# Design review: a minibinder against a bacterial HNH domain-containing protein

Target sequence: MTTGSENDTDPSGPTCGPELPALLPDQCQLCRRITRKGTTRHHLIPRRCHRNKWFKKRFTREQMQQTIPLCRDCHSAIHRFVPSEKELGRNYGTVQALLSHDRIRDFVAWVRHRR

Starting binder sequence: QPYQSPEGLMAAEEQLDLAEALIESVRESPGLSEGTRRTFLRQAREIRRKLRAGVPPTFRMQDTLFEIFAYVAKADQ

The two are predicted to dock like this:
């Protein structure tokens, strides 16, 4: 069974509630640092997935356009630890799902304490 | 793959900062064997040296730094 396959909000899903919408400018949504070099936009469903039939059946165009701001450290880390873009979109398409990945979680906690 | 795109490559300053932080983490790690500690220190210090000398950052340098991080994080749990 694929995880996160439905667009319906599942009340019984992860205990994490709403996303963290009130970010400051240049604030990373994963590590929460405000970095001098700013943030880049990460598509929660990577662009390569947008033409894929599995994603088209499960997500609207608006949902596929959703992005989050990430510092370069965190953006590089998620792609390093989940190099398959299909896996990233299928299993890690929310901030909470990203933080559930052991290596991403550990990296984010570690980098948060860097200046 | 986006991993190999220009957006996925950390800049020299960022890789240098990561390498310096990892050198300290490797030195202080209680979970590493001395052989592994020595190997990781050599690798991270070599990357630091190259970046300080102006060698352009590469995905291989970046991969090495992330693997050292992941190993140390696991070993210290």
């Amino acid at each position: 069974m694929t995880t996160g396959s439905e667009n319906d909000t599942d009340p019984s899903g992860p205990t994490c509630g709403p996303e963290l919408p009130a970010l400051l400018p240049d604030q990373c949504q994963l590590c929460r640092r405000i970095t001098r070099k700013g943030t880049t936009r990460h598509h929660l469903i990577p662009r390569r997935c947008h033409r894929n039939k599995w994603f088209k059946k499960r997500f609207t165009r608006e949902q596929m356009q959703q992005t989050i701001p990430l510092c370069r450290d965190c953006h590089s880390a998620i792609h390093r630890f989940v190099p398959s873009e299909k896996e990233l979109g299928r299993n890690y398409g929310t901030v909470q799902a990203l933080l559930s990945h052991d290596r991403i979680r550990d990296f984010v906690a570690w980098v948060r304490h860097r200046r | 793959q986006p991993y190999q795109s220009p957006e996925g490559l950390m800049a020299a300053e960022e890789q240098l900062d990561l390498a310096e932080a990892l050198i300290e983490s490797v030195r202080e790690s209680p979970g590493l064997s001395e052989g592994t500690r020595r190997t990781f220190l050599r690798q991270a210090r070599e990357i630091r040296r190259k970046l300080r000398a102006g060698v352009p950052p590469t995905f291989r340098m970046q991969d090495t730094l992330f693997e050292i991080f992941a190993y140390v994080a696991k070993a210290d749990q």

The structures described here, and every gain, loss or tie in binding, were computed rather than measured.

## 1. D17E

The interaction made by the D17E variant was predicted to keep the strength of the starting design. In binder helix 1, D17 had only grazed target R114, whereas the longer glutamate formed a salt bridge with it. Binder P2 also gained contact with target P83. Neither addition brought a clear benefit, so the start remained the working design.

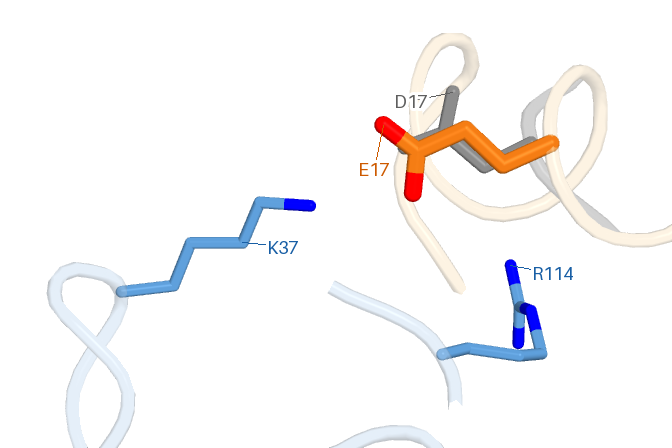
D17E beside target K37 and R114, with the old side chain in gray, the new one in orange and target residues in blue. Each close-up shows one of several predicted models, with close polar atoms joined by dashes; the text goes by what most predictions agree on, which may be fewer bonds.

## 2. P2N

In terms of predicted binding, P2N left the binder on par with the working design. The proline, in the binder's N-terminal loop, had scarcely reached target E85. Asparagine hydrogen-bonded to E85 and lay against target R48, but polar contacts near a chain end may gain little over contact with water. P2 was retained.

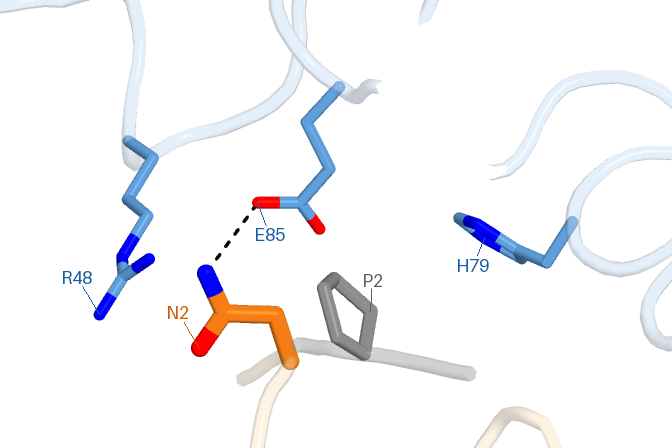
P2N with target R48, H79 and E85.

## 3. Y3T

The binder was altered by Y3T, and its modelled grip stayed as it was. Loop residue Y3 had rested on target H79, while the smaller threonine found no lasting contact. The ring therefore seemed to contribute little, though it stayed in the working design.

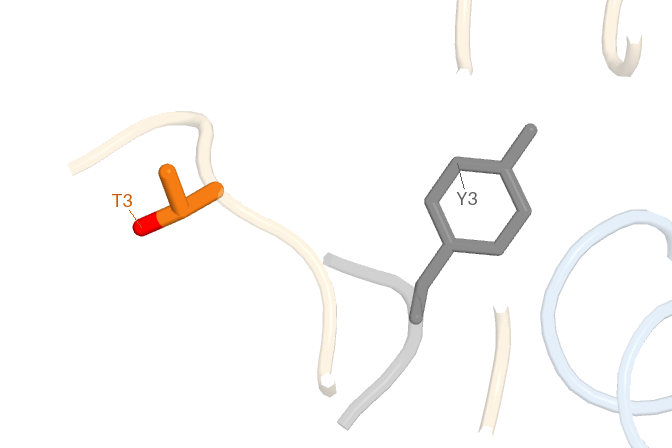
Y3T, with the old binder laid onto the new pose and no target residue near enough to draw.

## 4. F66I

With F66I, the binder was predicted to bind less readily. F66, in binder helix 3, had nestled among target S76, A77, R80, F81 and F107. The variant could not be placed reliably, so its contacts were uncertain. A smaller, branched side chain probably could not replace the broad ring, and F66 was kept.

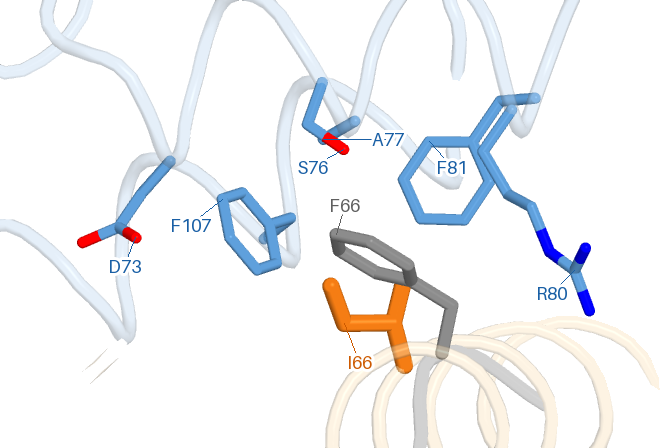
F66I among target D73, S76, A77, R80, F81 and F107.

## 5. M10L

The M10L variant's computed interaction gained greatly in strength over the working design. In the loop before binder helix 1, methionine had touched target S76; leucine kept that contact and added target R72. Its compact, less flexible side chain plausibly fitted better against the nonpolar stretch of the arginine. M10L was carried forward.

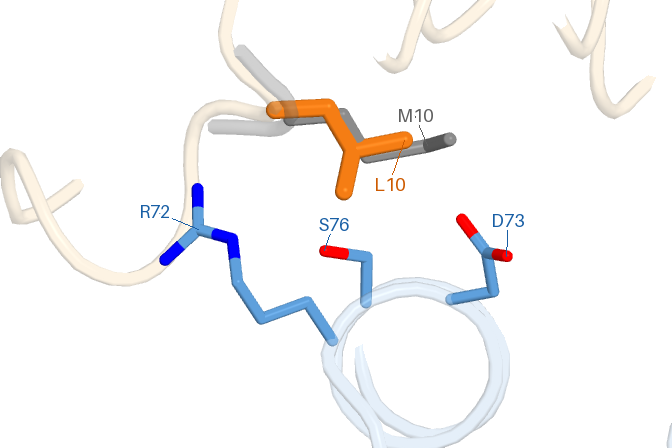
M10L beside target R72, D73 and S76.

## 6. D63E

For binding the target, D63E was predicted to make the binder far inferior to the working design. D63 in binder helix 3 had both leaned on target R80 and formed a salt bridge with it. Glutamate still touched R80 but lost the bridge, suggesting that the extra methylene carried the charge out of position. The substitution was dropped.

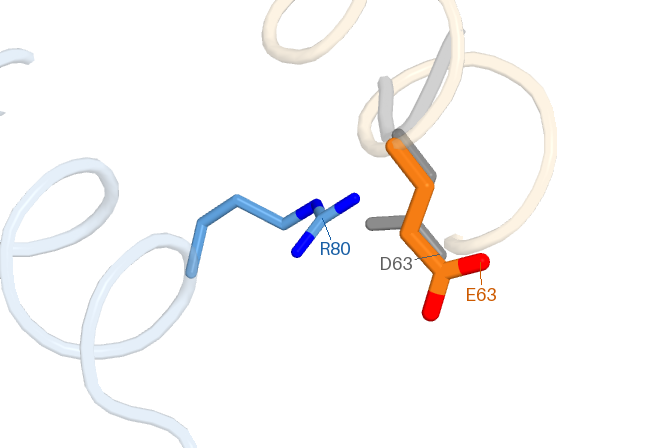
D63E next to target R80.

## 7. F69Y

The F69Y substitution sharply loosened the binder's predicted grip. F69 in helix 3 had lain against target F81, D106, F107 and W110, and the tyrosine variant had no dependable bound arrangement. This largely aromatic patch may have had no room for a hydroxyl, or no partner for it. The working design was unchanged.

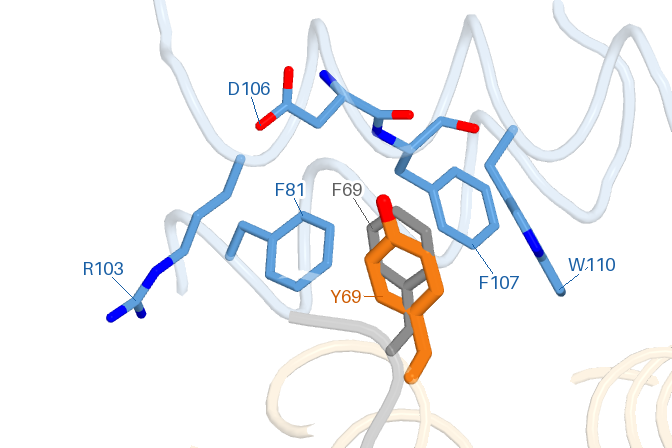
F69Y with target F81, R103, D106, F107 and W110.

## 8. E7R

Carrying E7R, the binder was expected to bind less readily. Its loop residue E7 had only brushed target R72, and arginine made no stable contact. The contacts did not explain the loss, although a positive charge near R72 could have been repelled. E7 was kept.

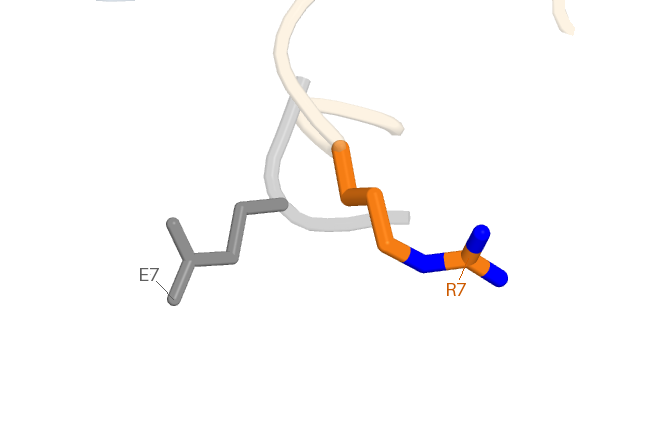
E7R, with no target residue near enough to draw.

## 9. E67D

The interaction made by the E67D variant gained predicted strength over the working design. In binder helix 3, glutamate had formed a salt bridge with target R80 while also pressing against it; aspartate kept only the bridge. The shorter acid may have paired the charges with less crowding, though the contacts alone did not establish this. E67D joined M10L in the working design.

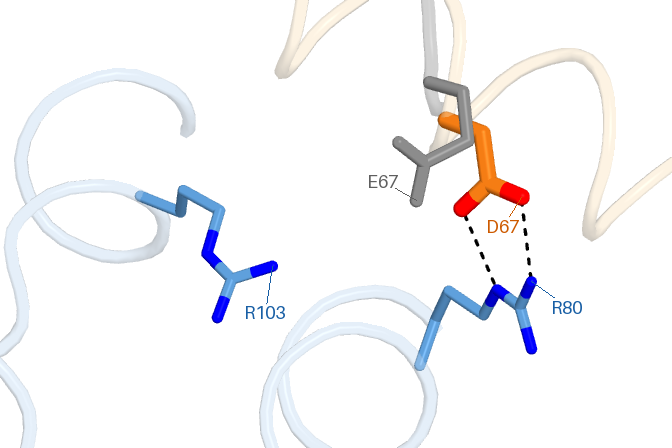
E67D with target R80 and R103.

## 10. L18M

In modelled binding, L18M put the binder level with the working design. L18 in binder helix 1 had contacted target W110, and methionine reached target F107 as well. The cost of ordering a more flexible side chain may have offset the added contact. L18 stayed.

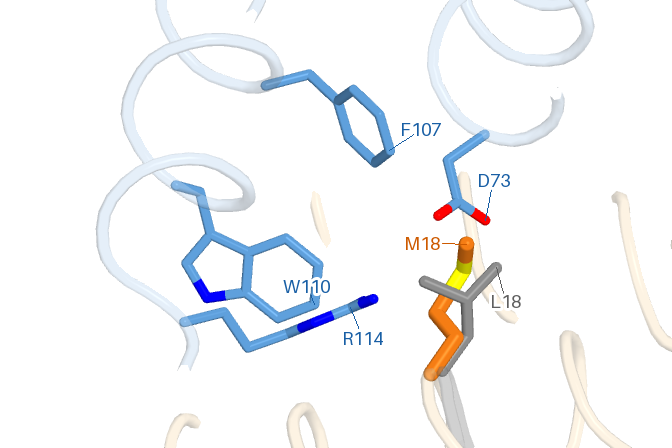
L18M with target D73, F107, W110 and R114.

## 11. Y3M

This step introduced Y3M, which left the computed grip unchanged. The binder loop lost its contact with target H79, and methionine settled on no other partner, while binder L18 gained contact with target F107. As in step 3, the tyrosine appeared dispensable, but the substitution was not adopted.

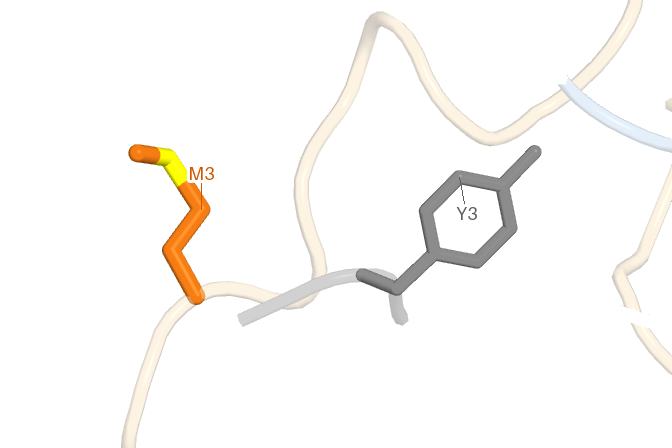
Y3M, with the old binder overlaid on the new pose and no target residue close enough to show.

## 12. F66L

With F66L, the binder engaged the target less readily in the prediction. Leucine in helix 3 touched the same target residues as phenylalanine (S76, A77, R80, F81 and F107), and binder Q62 gained a hydrogen bond to target S76, so no lost partner explained the decline. Together with F66I, this suggested that a flat aromatic ring filled the site better than an aliphatic group. F66 again stayed.

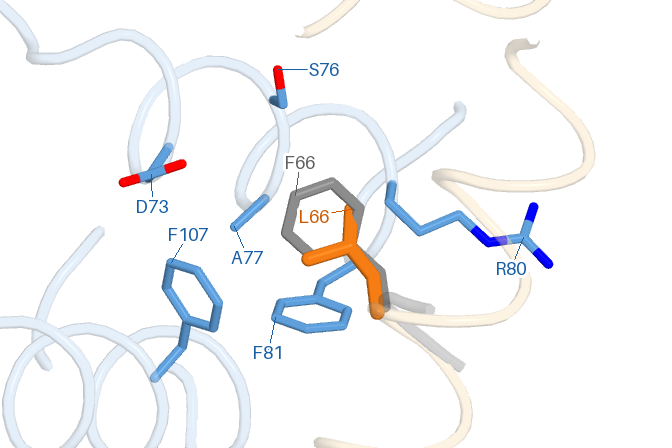
F66L among target D73, S76, A77, R80, F81 and F107.

## 13. L10W

The L10W variant's predicted interaction lost a great deal of strength against the working design. Leucine in the binder loop had fitted against target R72 and S76, whereas tryptophan left the binder's placement uncertain. Since leucine had also outperformed methionine, the site probably suited a compact hydrophobic group and could not house an indole. L10 was retained.

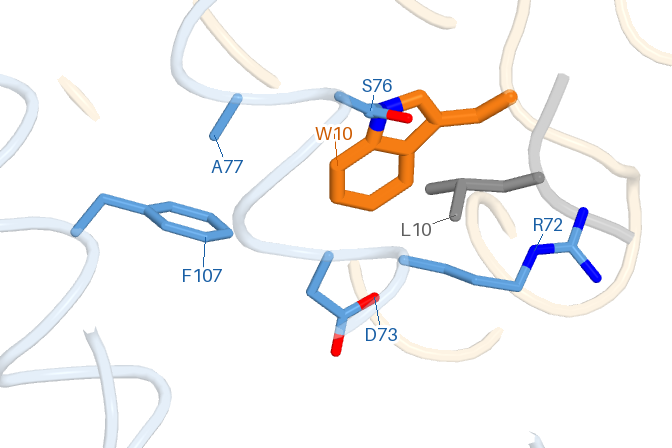
L10W with target R72, D73, S76, A77 and F107.

## 14. A73R

In terms of expected binding, A73R made the binder inferior to the working design. A73 in binder helix 3 had made only marginal contact with target D106. Arginine lay against target W110 without forming a salt bridge to D106, and binder Q77 lost its hydrogen bond to that aspartate. The long side chain may have disturbed the binder's C-terminal end, and it was set aside.

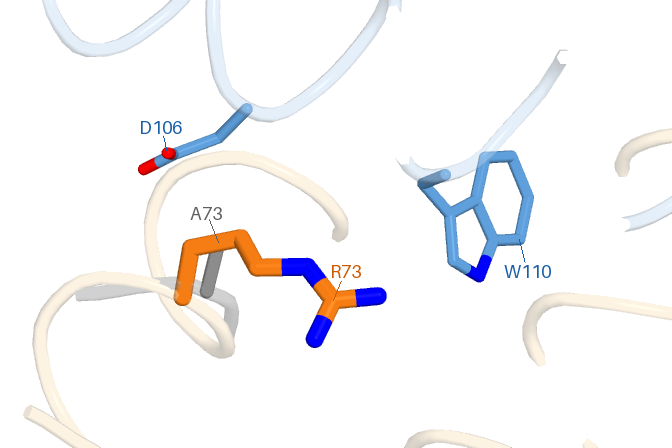
A73R beside target D106 and W110.

## 15. Y3T

The binder, now carrying M10L+E67D, was again altered by Y3T, and its predicted grip held steady. The loop's contact with target H79 disappeared as before, as did a salt bridge between binder E13 and target R36. Neither seemed essential, and the working design stood.

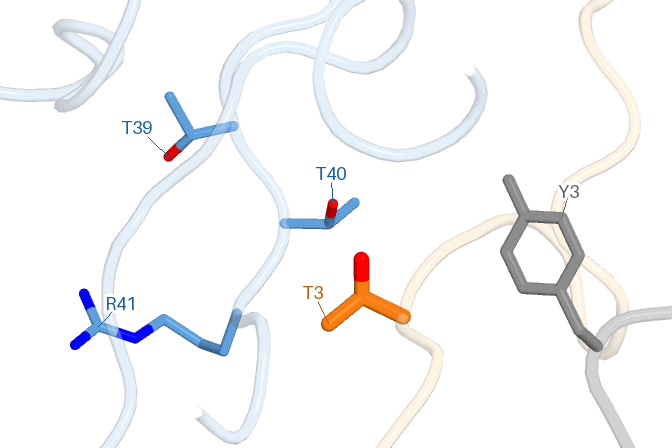
Y3T near target T39, T40 and R41, with the old binder laid onto the new pose.

## 16. F69A

Bearing F69A, the binder was predicted to bind more readily. Alanine in helix 3 still touched target F107 and W110 but no longer D106, and the binder shifted on the target. Binder S25 now met target W110, binder F59 met target R80, and binder Q62 hydrogen-bonded to target S76.

In exchange, binder D63 lost its packing against target R80, binder D67 its salt bridge to R80, and binder A70 its contact with target F81. Read alongside F69Y, the result suggested that space here was tight and that removing the ring let the helices settle more favorably. F69A was carried forward.

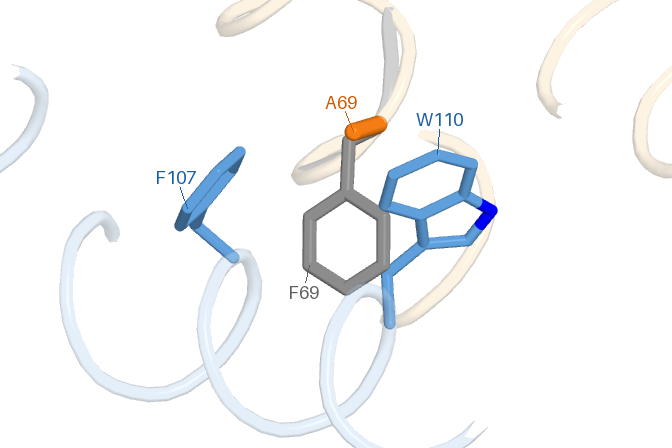
F69A with target F107 and W110, the old binder overlaid on the new pose.

## 17. A21I

The interaction made by the A21I variant was computed to be far weaker than that of the working design. A21 in binder helix 1 had sat against target W110, and isoleucine reached target R114 too. However, binder Q62 lost its hydrogen bond to target S76, and binder A70 came away from target D106 and F107. The bulkier side chain probably wedged the surfaces apart, and A21 was kept.

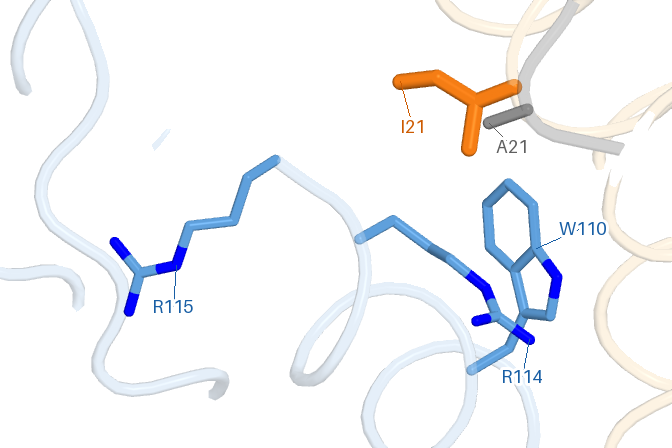
A21I beside target W110, R114 and R115.

## 18. E13D

For predicted binding, E13D left the binder comparable to the working design. E13 in binder helix 1 had formed salt bridges with target R36 and K37, while the shorter aspartate reached only K37. As in step 15, the R36 bridge seemed to matter little. The substitution was not taken up.

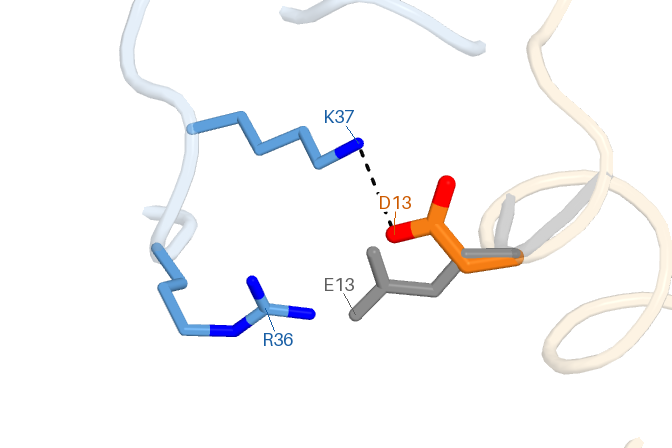
E13D with target R36 and K37.

## The resulting design

The best design overall was M10L+E67D+F69A, which had a confidently modelled interface and was predicted to bind far better than the start.

Final binder sequence: QPYQSPEGLLAAEEQLDLAEALIESVRESPGLSEGTRRTFLRQAREIRRKLRAGVPPTFRMQDTLFDIAAYVAKADQ

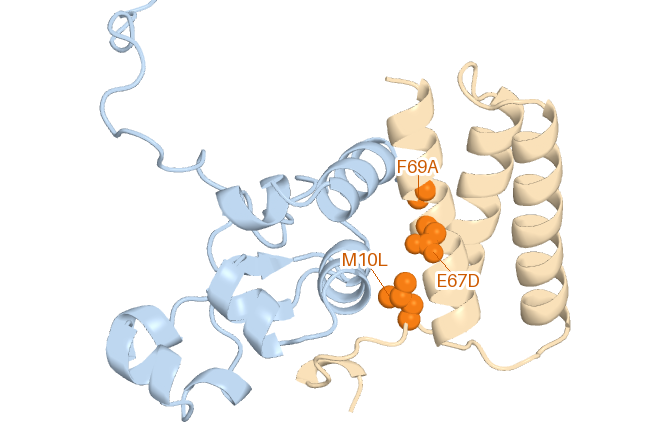
The whole final complex, with the target in pale blue, the binder in pale orange and the side chains of M10L+E67D+F69A as orange spheres.

## What the predictions favored

The predictions favored an aromatic ring at binder position 66, set among target S76, A77, R80, F81 and F107, and a compact hydrophobic leucine at position 10, against target R72 and S76. Around target W110 they favored small side chains, with alanine the best residue tried at binder positions 21, 69 and 73. Binder L18, L22 and S25 completed that patch, and position 18 accepted methionine about equally well.

Short acids suited the target arginines facing helix 3. Aspartate was preferred to glutamate at binder positions 63 and 67, which in the final model paired with target R80 and R103, respectively. The substitutions tried at binder positions 2, 3, 13 and 17 made little predicted difference, even when they added or removed a salt bridge.

In the binder, the predictions argued against aliphatic replacements for F66, tryptophan at 10, isoleucine at 21, glutamate at 63, tyrosine at 69 and arginine at 7 or 73. Overall, they appeared to reward a close, uncrowded fit against the target's helices more than extra contacts at the edges.